# Fitting a nanobody to the helix and loops of a bacterial deaminase

This site on bacterial 2-iminobutanoate/2-iminopropanoate deaminase posed a problem of mixed chemistry. A helical face set glutamates and amides beside small nonpolar residues, while the neighbouring loops offered proline and tyrosine rings, an arginine and exposed backbone. A binder had to cover the nonpolar patches while leaving the polar groups either a partner or access to water.

Target sequence: MSRPPAPYSSARRAGELLFVSGQLGYLPDGRLAEGLAAQARQALANLEEVLAAHGLSRDDVVKCQVFLSSIEDWSDFNAVYKEHFNRPYPARSALGVRLHPGVLVEIEAVALCRTP

Starting nanobody (VHH): QVQLVESGGGLVQAGGSLRLACIASGRNFSIFIFAWFRQAPGKEREFVAAIMQVGGRTYYGESVKGRFTISRDNAKNTVYLQMNRLKPEDTAVYFCAAKNPATGGYNVYLGIEFWGQGTQVTVSS

This is the structural model for those sequences.
């Protein structure tokens, strides 16, 4: 029941940085969460799973890039976003763009890898 | 590189309980997302439950919520599915599944990498 691997990694390490592919608000059953807030929460939770697989957490994120299907969702997205990150917040860009059907938000990140 | 072996299936009367176990062999058990799926004859494979690495977050299919509990024991490399108040509709082959979040793309759940061979659960009325 496996699918062919996607032509991109969940994350790639380059030096001391980990570049994490954009995460979407998918649930484990394959459905997208319903609505902007739920998709944002799920996308951030999914980002945490990728980070944890590399021994990192949200506190290691230094940059986020956020893609919104409607830029009018900026404030609603920010409400979710600030619940999930601790100060100091990552550097961030947030853009309105067309995303895959049904996708309201996509979040990619760069994290600082912990030494050794 | 992960192999999954399910156990604990069998015949049980309606209203009864079973506990399935999935023993994983291979490296880095603790970073994997694990799930249980089930498939009844003539039906598509159905999501049952999932357990994440971060915070032990769990998710359940609507038909089993409140009756089934997924858990993991990283020290024993084992994932469990406790099934209570079983119904004849729960009769199926149950599969353990694993996904490494480090190898996916935009959807960490897409493309389940590893599947067990399944264990039969039969619930008689």
């Amino acid at each position: 029941m496996s699918r062919p691997p996607a032509p991109y990694s969940s994350a790639r390490r380059a030096g001391e940085l980990l570049f994490v592919s954009g995460q979407l608000g998918y649930l484990p059953d394959g459905r997208l969460a319903e609505g902007l807030a739920a998709q944002a929460r799920q996308a951030l939770a999914n980002l945490e799973e990728v980070l944890a697989a590399h021994g990192l957490s949200r506190d290691d994120v230094v940059k986020c890039q956020v893609f919104l299907s409607s830029i009018e969702d900026w404030s609603d997205f920010n409400a979710v976003y600030k619940e999930h990150f601790n100060r100091p917040y990552p550097a961030r860009s947030a853009l309105g763009v067309r995303l895959h059907p049904g996708v309201l938000v996509e979040i990619e990140a760069v994290a600082l890898c912990r030494t050794p | 590189q992960v192999q999954l072996v399910e156990s604990g299936g069998g015949l049980v009367q309606a209203g009864g309980s079973l506990r399935l176990a999935c023993i994983a062999s291979g490296r880095n058990f603790s970073i994997f997302i694990f799930a249980w799926f089930r498939q009844a004859p003539g039906k598509e494979r159905e999501f049952v439950a999932a357990i994440m690495q971060v915070g032990g977050r769990t998710y359940y299919g609507e038909s089993v919520k409140g009756r089934f509990t997924i858990s993991r024991d990283n020290a024993k490399n084992t994932v469990y599915l406790q099934m209570n108040r079983l119904k004849p509709e729960d009769t199926a082959v149950y599969f353990c599944a694993a996904k490494n979040p480090a190898t996916g793309g935009y959807n960490v759940y897409l493309g389940i990498e590893f599947w067990g061979q399944g264990t039969q659960v039969t619930v008689s009325s």

Residues are numbered sequentially along each chain, not by an antibody scheme. All structures and binding outcomes here were estimated by computation, and none was measured.

In the starting model, the binder's CDR2 loop lay against target Gln42, Glu48 and Glu49, and its framework Phe47 met target Pro28 and Asp29. CDR3 reached both the helix and the loops. Each mutant was made from, and compared with, the best design so far, called the working design.

## CDR3 and the target's N-terminal loop

When Gly111 was changed to Gln in CDR3 of the starting design, predicted binding to the target improved. The glycine had only grazed target Arg3, whereas the glutamine formed a hydrogen bond to its backbone. An amide on a flexible side chain suits an exposed peptide group, which may explain the gain. It came even though binder Tyr106 lost its backbone pairing with target Leu24 and its contact with target Tyr26. Gln111 was carried forward.

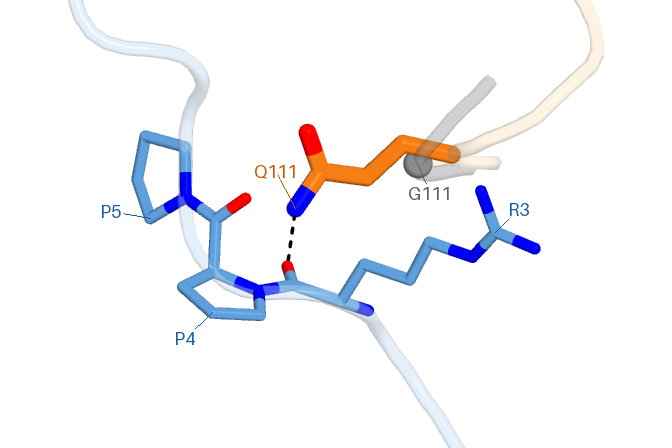
Gly111 to Gln, with the old residue in gray, the new side chain in orange and target Arg3, Pro4 and Pro5 in blue. The close-ups each come from a single predicted structure, whose polar contacts are dashed; some don't hold up in repeat predictions, and the text doesn't count them.

Following the change of Tyr106 to Phe, also in CDR3, the binder was predicted to bind about as strongly as before. The tyrosine had brushed target Ala6 and Tyr8. Without its hydroxyl, the ring settled against target Asn46 and Glu49, and the backbone bonded to target Gln23. However, binder Gly104 lost its backbone pairing with target Ser10, and binder Tyr109 lost its contact with target Leu27 and its hydrogen bond to Asn46. Gains and losses appeared to cancel, and Tyr106 stayed.

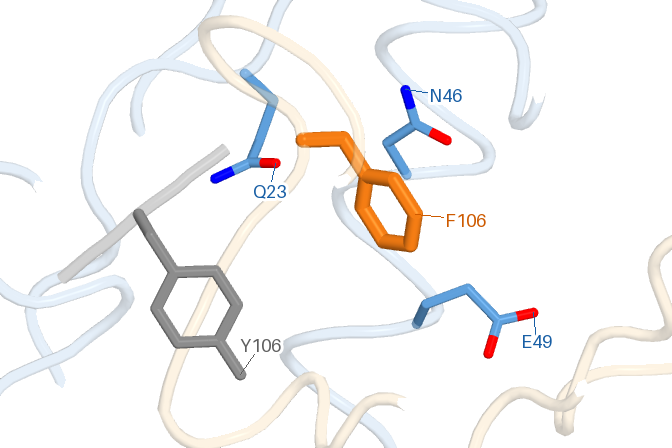
Tyr106 to Phe, with the old binder laid onto the new pose beside target Gln23, Asn46 and Glu49.

## CDR2 and the helical face

The mutant combining Met52 to Asn and Tyr59 to Thr in CDR2 with Gln111 to Asp was severely impaired in predicted binding. Met52 had rested on target Glu49, and Tyr59 had covered target Leu27, Pro28 and Gln42 while hydrogen bonding to the last. Gln111 had held the backbone of target Arg3. The mutant could not be placed reliably, so it had no new contacts to interpret. Loss of nonpolar surface was a plausible cause, but no single change could be blamed, and all were discarded.

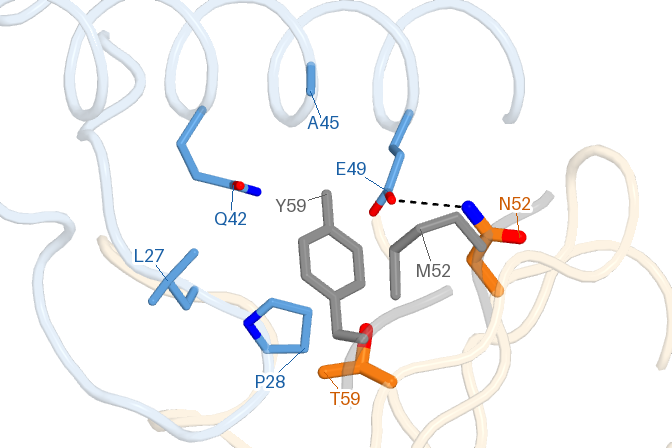
Tyr59 to Thr and Met52 to Asn, with target Leu27, Pro28, Gln42, Ala45 and Glu49.

Relative to the working design, Met52 to Gly alone gave a roughly equivalent binder in the prediction. The methionine's packing against target Glu49 dwindled to a marginal touch. Binder Arg57 came near the similarly charged target Arg58, and binder Tyr109 lost its contact with target Leu27 and its hydrogen bond to Asn46. The methionine therefore seemed dispensable, although the contacts did not explain why these losses cost so little. The change was not kept.

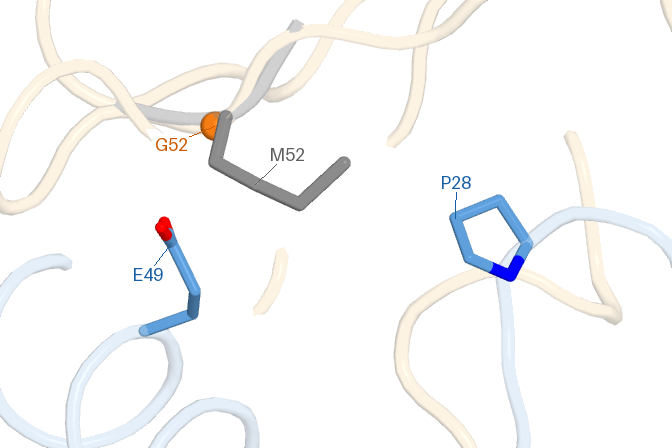
Met52 to Gly, with target Pro28 and Glu49.

The Gln53 to Ala mutant showed improved computed binding. Both before and after, this CDR2 position bonded to target Glu49 through its backbone, an interaction that needs no particular side chain. Alanine has less flexibility to lose on binding and may have presented that backbone more cheaply, but the unchanged contacts gave no direct explanation. Ala53 joined Gln111 in the working design.

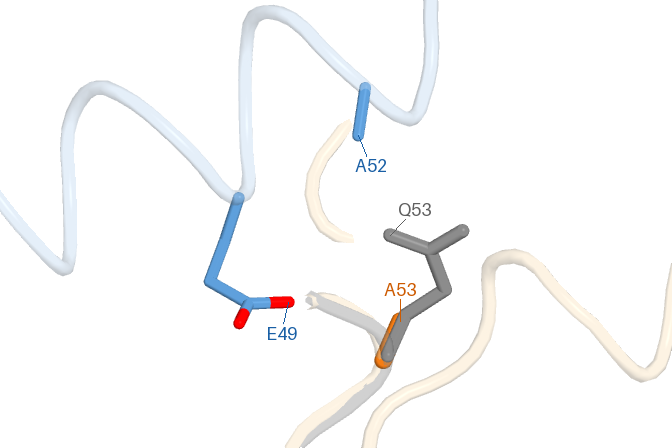
Gln53 to Ala, with target Glu49 and Ala52.

## CDR3 between the helix and the loops

When Gly104 was changed to Ser in CDR3, modelled binding was left essentially unchanged. The glycine had paired backbone to backbone with target Ser10, and the serine still used its own backbone to bond to that residue. The added hydroxyl found no evident partner, so a small side chain seemed tolerated without being useful. Gly104 remained.

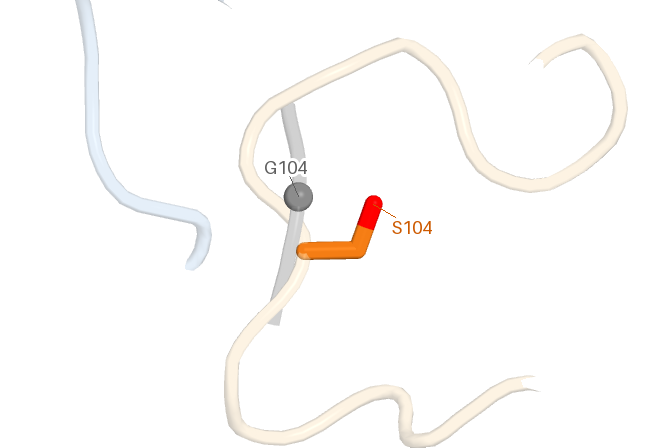
Gly104 to Ser, with no target residue close enough to be drawn.

Following Ala53 to Arg in CDR2, together with Tyr109 to Phe and Gln111 to Ser in CDR3, the binder was expected to bind more weakly. Arg53 preserved the backbone bond to target Glu49 and added contact with target Ala52. Phe109 still covered target Leu27 and Pro28, but gave up the tyrosine's packing with Tyr26 and Asn46 and its hydrogen bond to Asn46. Gln111, which in the current model bonded to the backbone of target Pro4, gave way to a serine that scarcely reached target Ser2. The lost hydrogen bonds may have mattered, though the changes were not tested separately. None was kept.

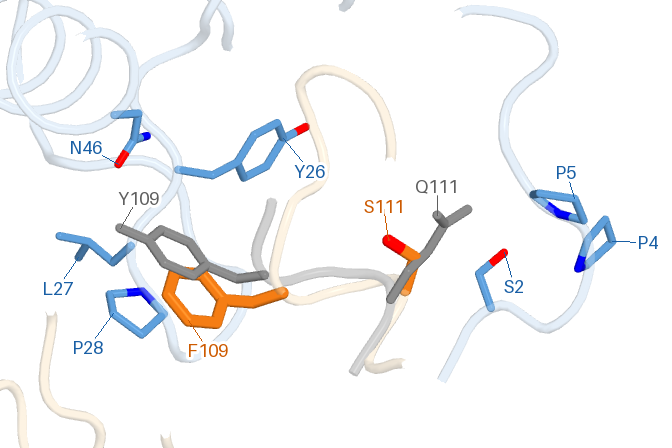
Tyr109 to Phe and Gln111 to Ser, with target residues including Ser2, Pro4, Tyr26, Pro28 and Asn46.

In predicted binding, the Pro101 to Ala mutant was impaired. This CDR3 proline had lain against target Glu49 and Ala53, and alanine reached only Glu49. Binder Ile33 also left Glu49, while binder Leu110 gained contact with target Gly30. The proline ring probably both covered the small nonpolar patch on the helix and stiffened the binder's loop. Pro101 was retained.

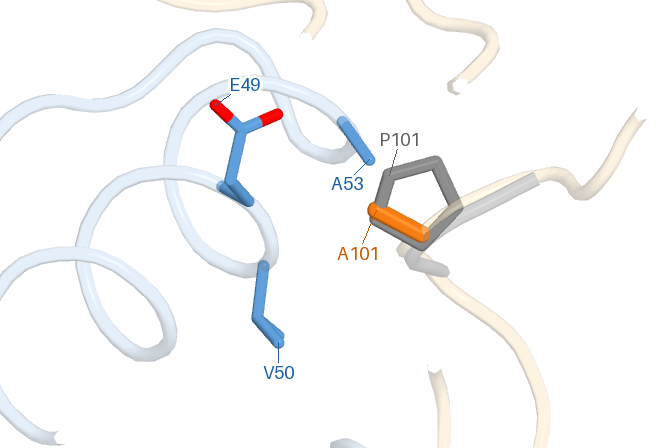
Pro101 to Ala, with target Glu49, Val50 and Ala53.

Compared with the working design, Gln111 to His made a binder of about the same predicted strength. In place of glutamine's bond to the backbone of target Pro4, histidine bonded to the backbone of target Arg3 and packed against that residue. Binder Gly105 gained a backbone bond to target Gln23 and binder Tyr106 met target Tyr26, but binder Gly104 lost its pairing with target Ser10. Either polar side chain seemed able to reach this stretch of backbone. Gln111 stayed.

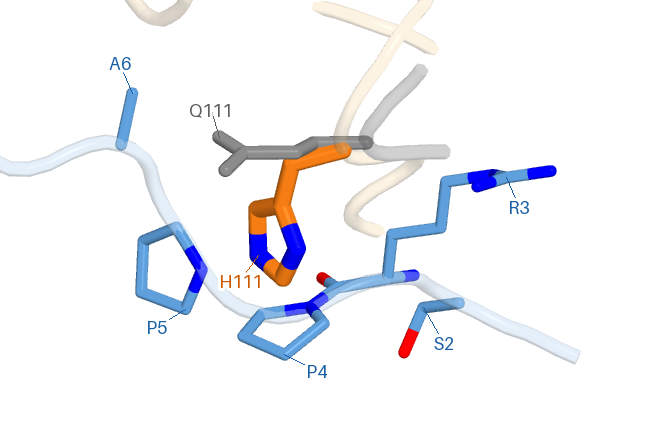
Gln111 to His, with target Ser2, Arg3, Pro4, Pro5 and Ala6.

The Gly105 to Thr mutant showed essentially unchanged binding in the calculation. This CDR3 glycine had sat loosely among target Ala6, Tyr8, Ser10 and Gln23. Threonine made firmer contact with Ala6, and binder Ala102 gained contact with target Ala53. There was apparently room for a branched side chain, but the added packing brought no clear benefit and the change was dropped.

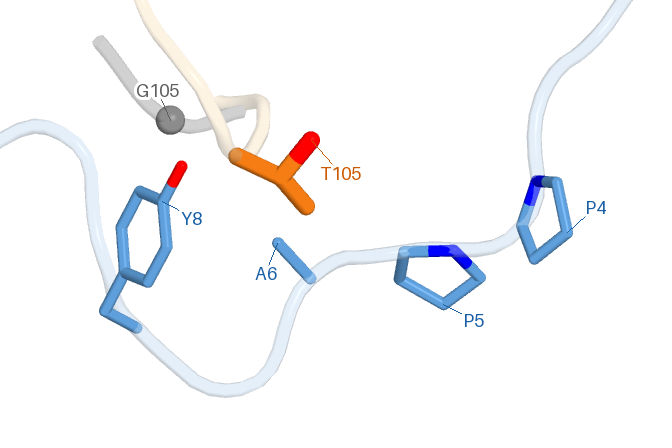
Gly105 to Thr, with target Pro4, Pro5, Ala6 and Tyr8.

When Asn100 was changed to Pro in CDR3, predicted binding was greatly weakened. The asparagine had only skimmed target Ala53, and the proline made no consistent contact, but the binder as a whole shifted. Binder Ile33 left target Glu49, binder Phe47 left target Pro28, and binder Ala102 lost its backbone bond to target Ser10, although binder Pro101 gained target Val50. Proline restricts the backbone and removes its NH, so placing one just before Pro101 probably reshaped the loop. Asn100 was kept.

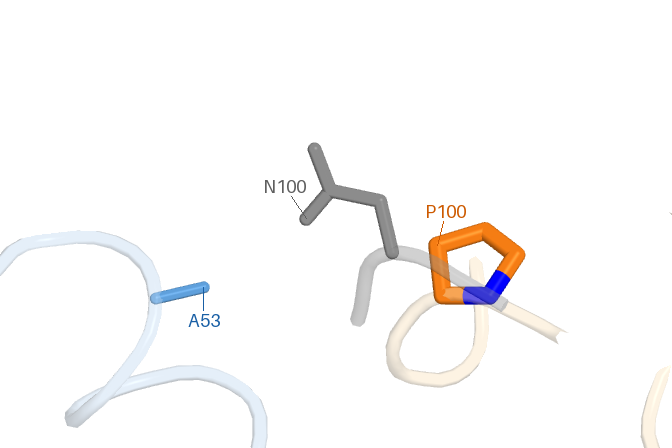
Asn100 to Pro, with target Ala53.

After Gly105 was changed to Ser, the binder was computed to bind about as well as before. Where glycine had made only glancing contacts, serine packed against target Ala6 and hydrogen bonded to its backbone. Meanwhile, binder Gln111 lost its bond to target Pro4, and binder Tyr106 lost contact with target Leu24. One hold on the N-terminal loop seemed to have been traded for another, and the working design stood.

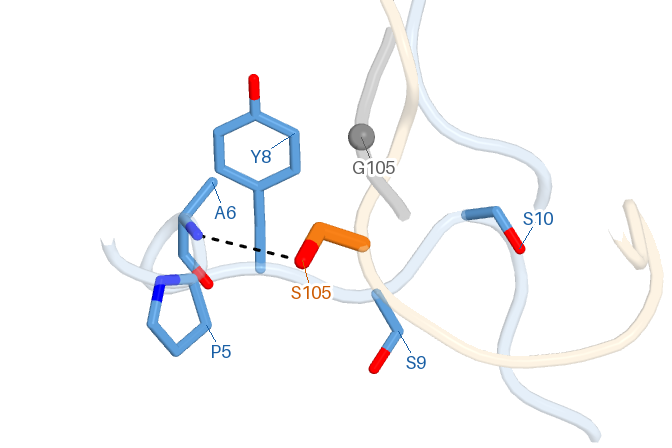
Gly105 to Ser, with target Pro5, Ala6, Tyr8, Ser9 and Ser10.

## Around the target loop from Leu24 to Pro28

The mutant carrying Met52 to Gly in CDR2, with Gly105 to Phe and Asn107 to Leu in CDR3, was improved in predicted binding. Asn107 had contacted target Tyr26, and leucine covered both Tyr26 and Leu24, a good chemical match for that nonpolar pair. Phe105 replaced glycine's loose contacts with packing against target Ala6, while Gly52 again kept little of methionine's contact with target Glu49.

Elsewhere, binder Arg57 settled on target Ala45 near the like charge of target Arg58, and binder Pro101 exchanged target Glu49 for Val50. Binder Gly104 lost its pairing with target Ser10, and binder Tyr106 left target Leu24. Since Met52 to Gly had been neutral in an earlier working design, the added nonpolar surface in CDR3 was the likelier source of the gain, though neither Phe105 nor Leu107 could be credited alone. All three changes were carried forward.

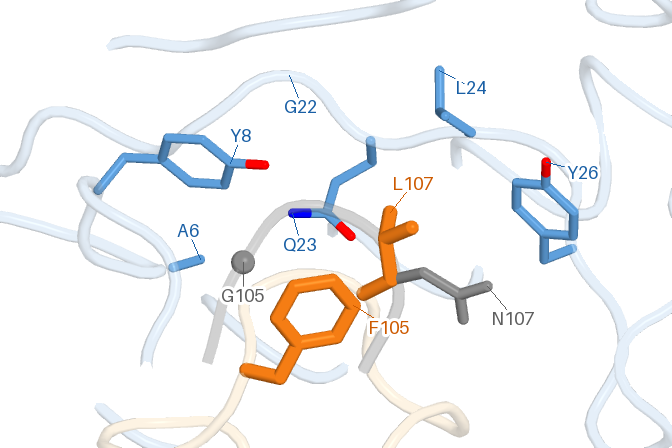
Asn107 to Leu and Gly105 to Phe, with target Ala6, Tyr8, Gly22, Gln23, Leu24 and Tyr26.

Relative to this new working design, Leu110 to Tyr in CDR3 made a poorer predicted binder. The leucine had rested on target Tyr26, whereas the tyrosine lay against target Arg3 in a shifted pose. Binder Tyr106 moved from target Ser10 and Ser21 to Tyr26, binder Pro101 returned from target Val50 to Glu49, and binder Phe105 gained target Tyr8. The larger ring may have drawn CDR3 into a less favorable arrangement. Leu110 remained.

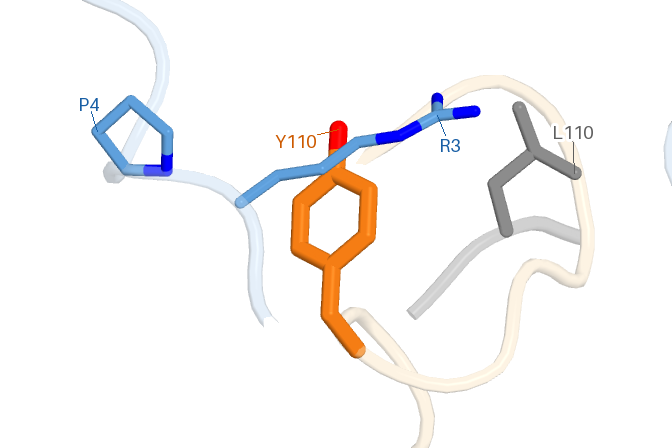
Leu110 to Tyr, with the old binder laid onto the new pose beside target Arg3 and Pro4.

The Tyr59 to Ser mutant showed sharply reduced binding in the prediction. This CDR2 tyrosine had bridged loop and helix, covering target Leu27, Pro28 and Gln42 and hydrogen bonding to Gln42. Serine kept only the Pro28 contact, and binder Val108 lost contact with target Glu49. A hydroxyl was apparently of little use without the ring that supplied both reach and packing surface. This also suggested that Tyr59 to Thr had contributed to the earlier combined loss. Tyr59 stayed.

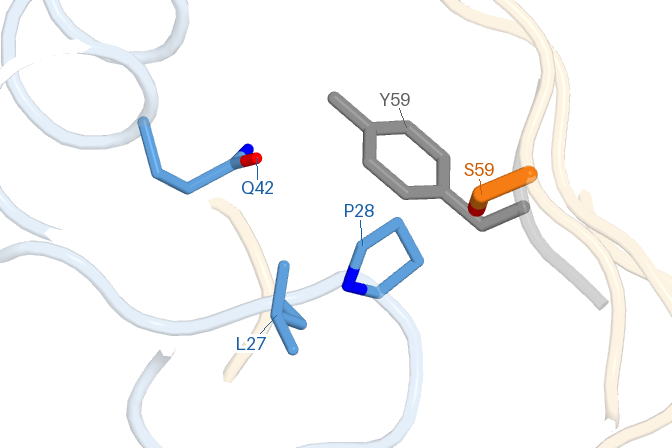
Tyr59 to Ser, with target Leu27, Pro28 and Gln42.

## The whole interface

The best design overall carried Met52 to Gly, Gln53 to Ala, Gly105 to Phe, Asn107 to Leu and Gly111 to Gln. It was predicted to bind far better than the starting nanobody, with a confidently modelled interface.

Final sequence: QVQLVESGGGLVQAGGSLRLACIASGRNFSIFIFAWFRQAPGKEREFVAAIGAVGGRTYYGESVKGRFTISRDNAKNTVYLQMNRLKPEDTAVYFCAAKNPATGFYLVYLQIEFWGQGTQVTVSS

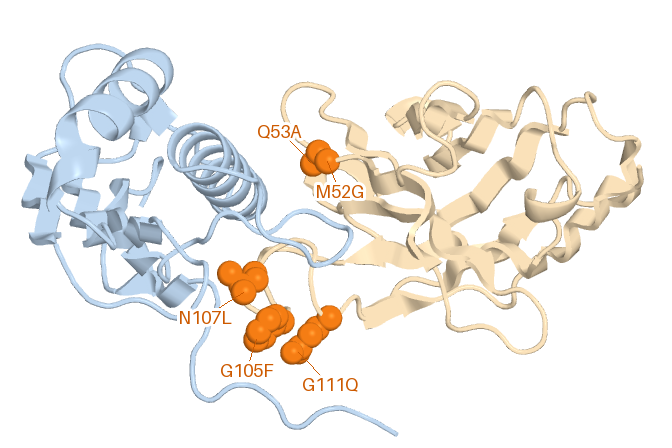
The final complex, with the target in pale blue, the binder in pale orange and the side chains that differ from the start as orange spheres.

Around target Pro28, the predictions favored aromatic cover from binder Phe47, Tyr109 and especially Tyr59, whose hydroxyl also reached target Gln42. On the helix, they favored backbone hydrogen bonds from binder positions 53 and 54 to target Glu49, with alanine preferred to glutamine at 53 and no side chain needed at 52. Proline was preferred to alanine at binder position 101, against target Val50 and Ala53.

Along the loops, the favored design used its CDR3 backbone to bond to target Ser10 and Gln23. It placed nonpolar side chains at binder positions 105, 107 and 110 over target Ala6, Leu24 and Tyr26. Binder position 111 suited a polar side chain long enough to reach the target's N-terminal backbone, either glutamine or histidine. The predictions gave no reward for small hydroxyl-bearing residues at binder positions 104 or 105, and they argued against shortening Tyr59, enlarging Leu110 to tyrosine or putting proline at position 100.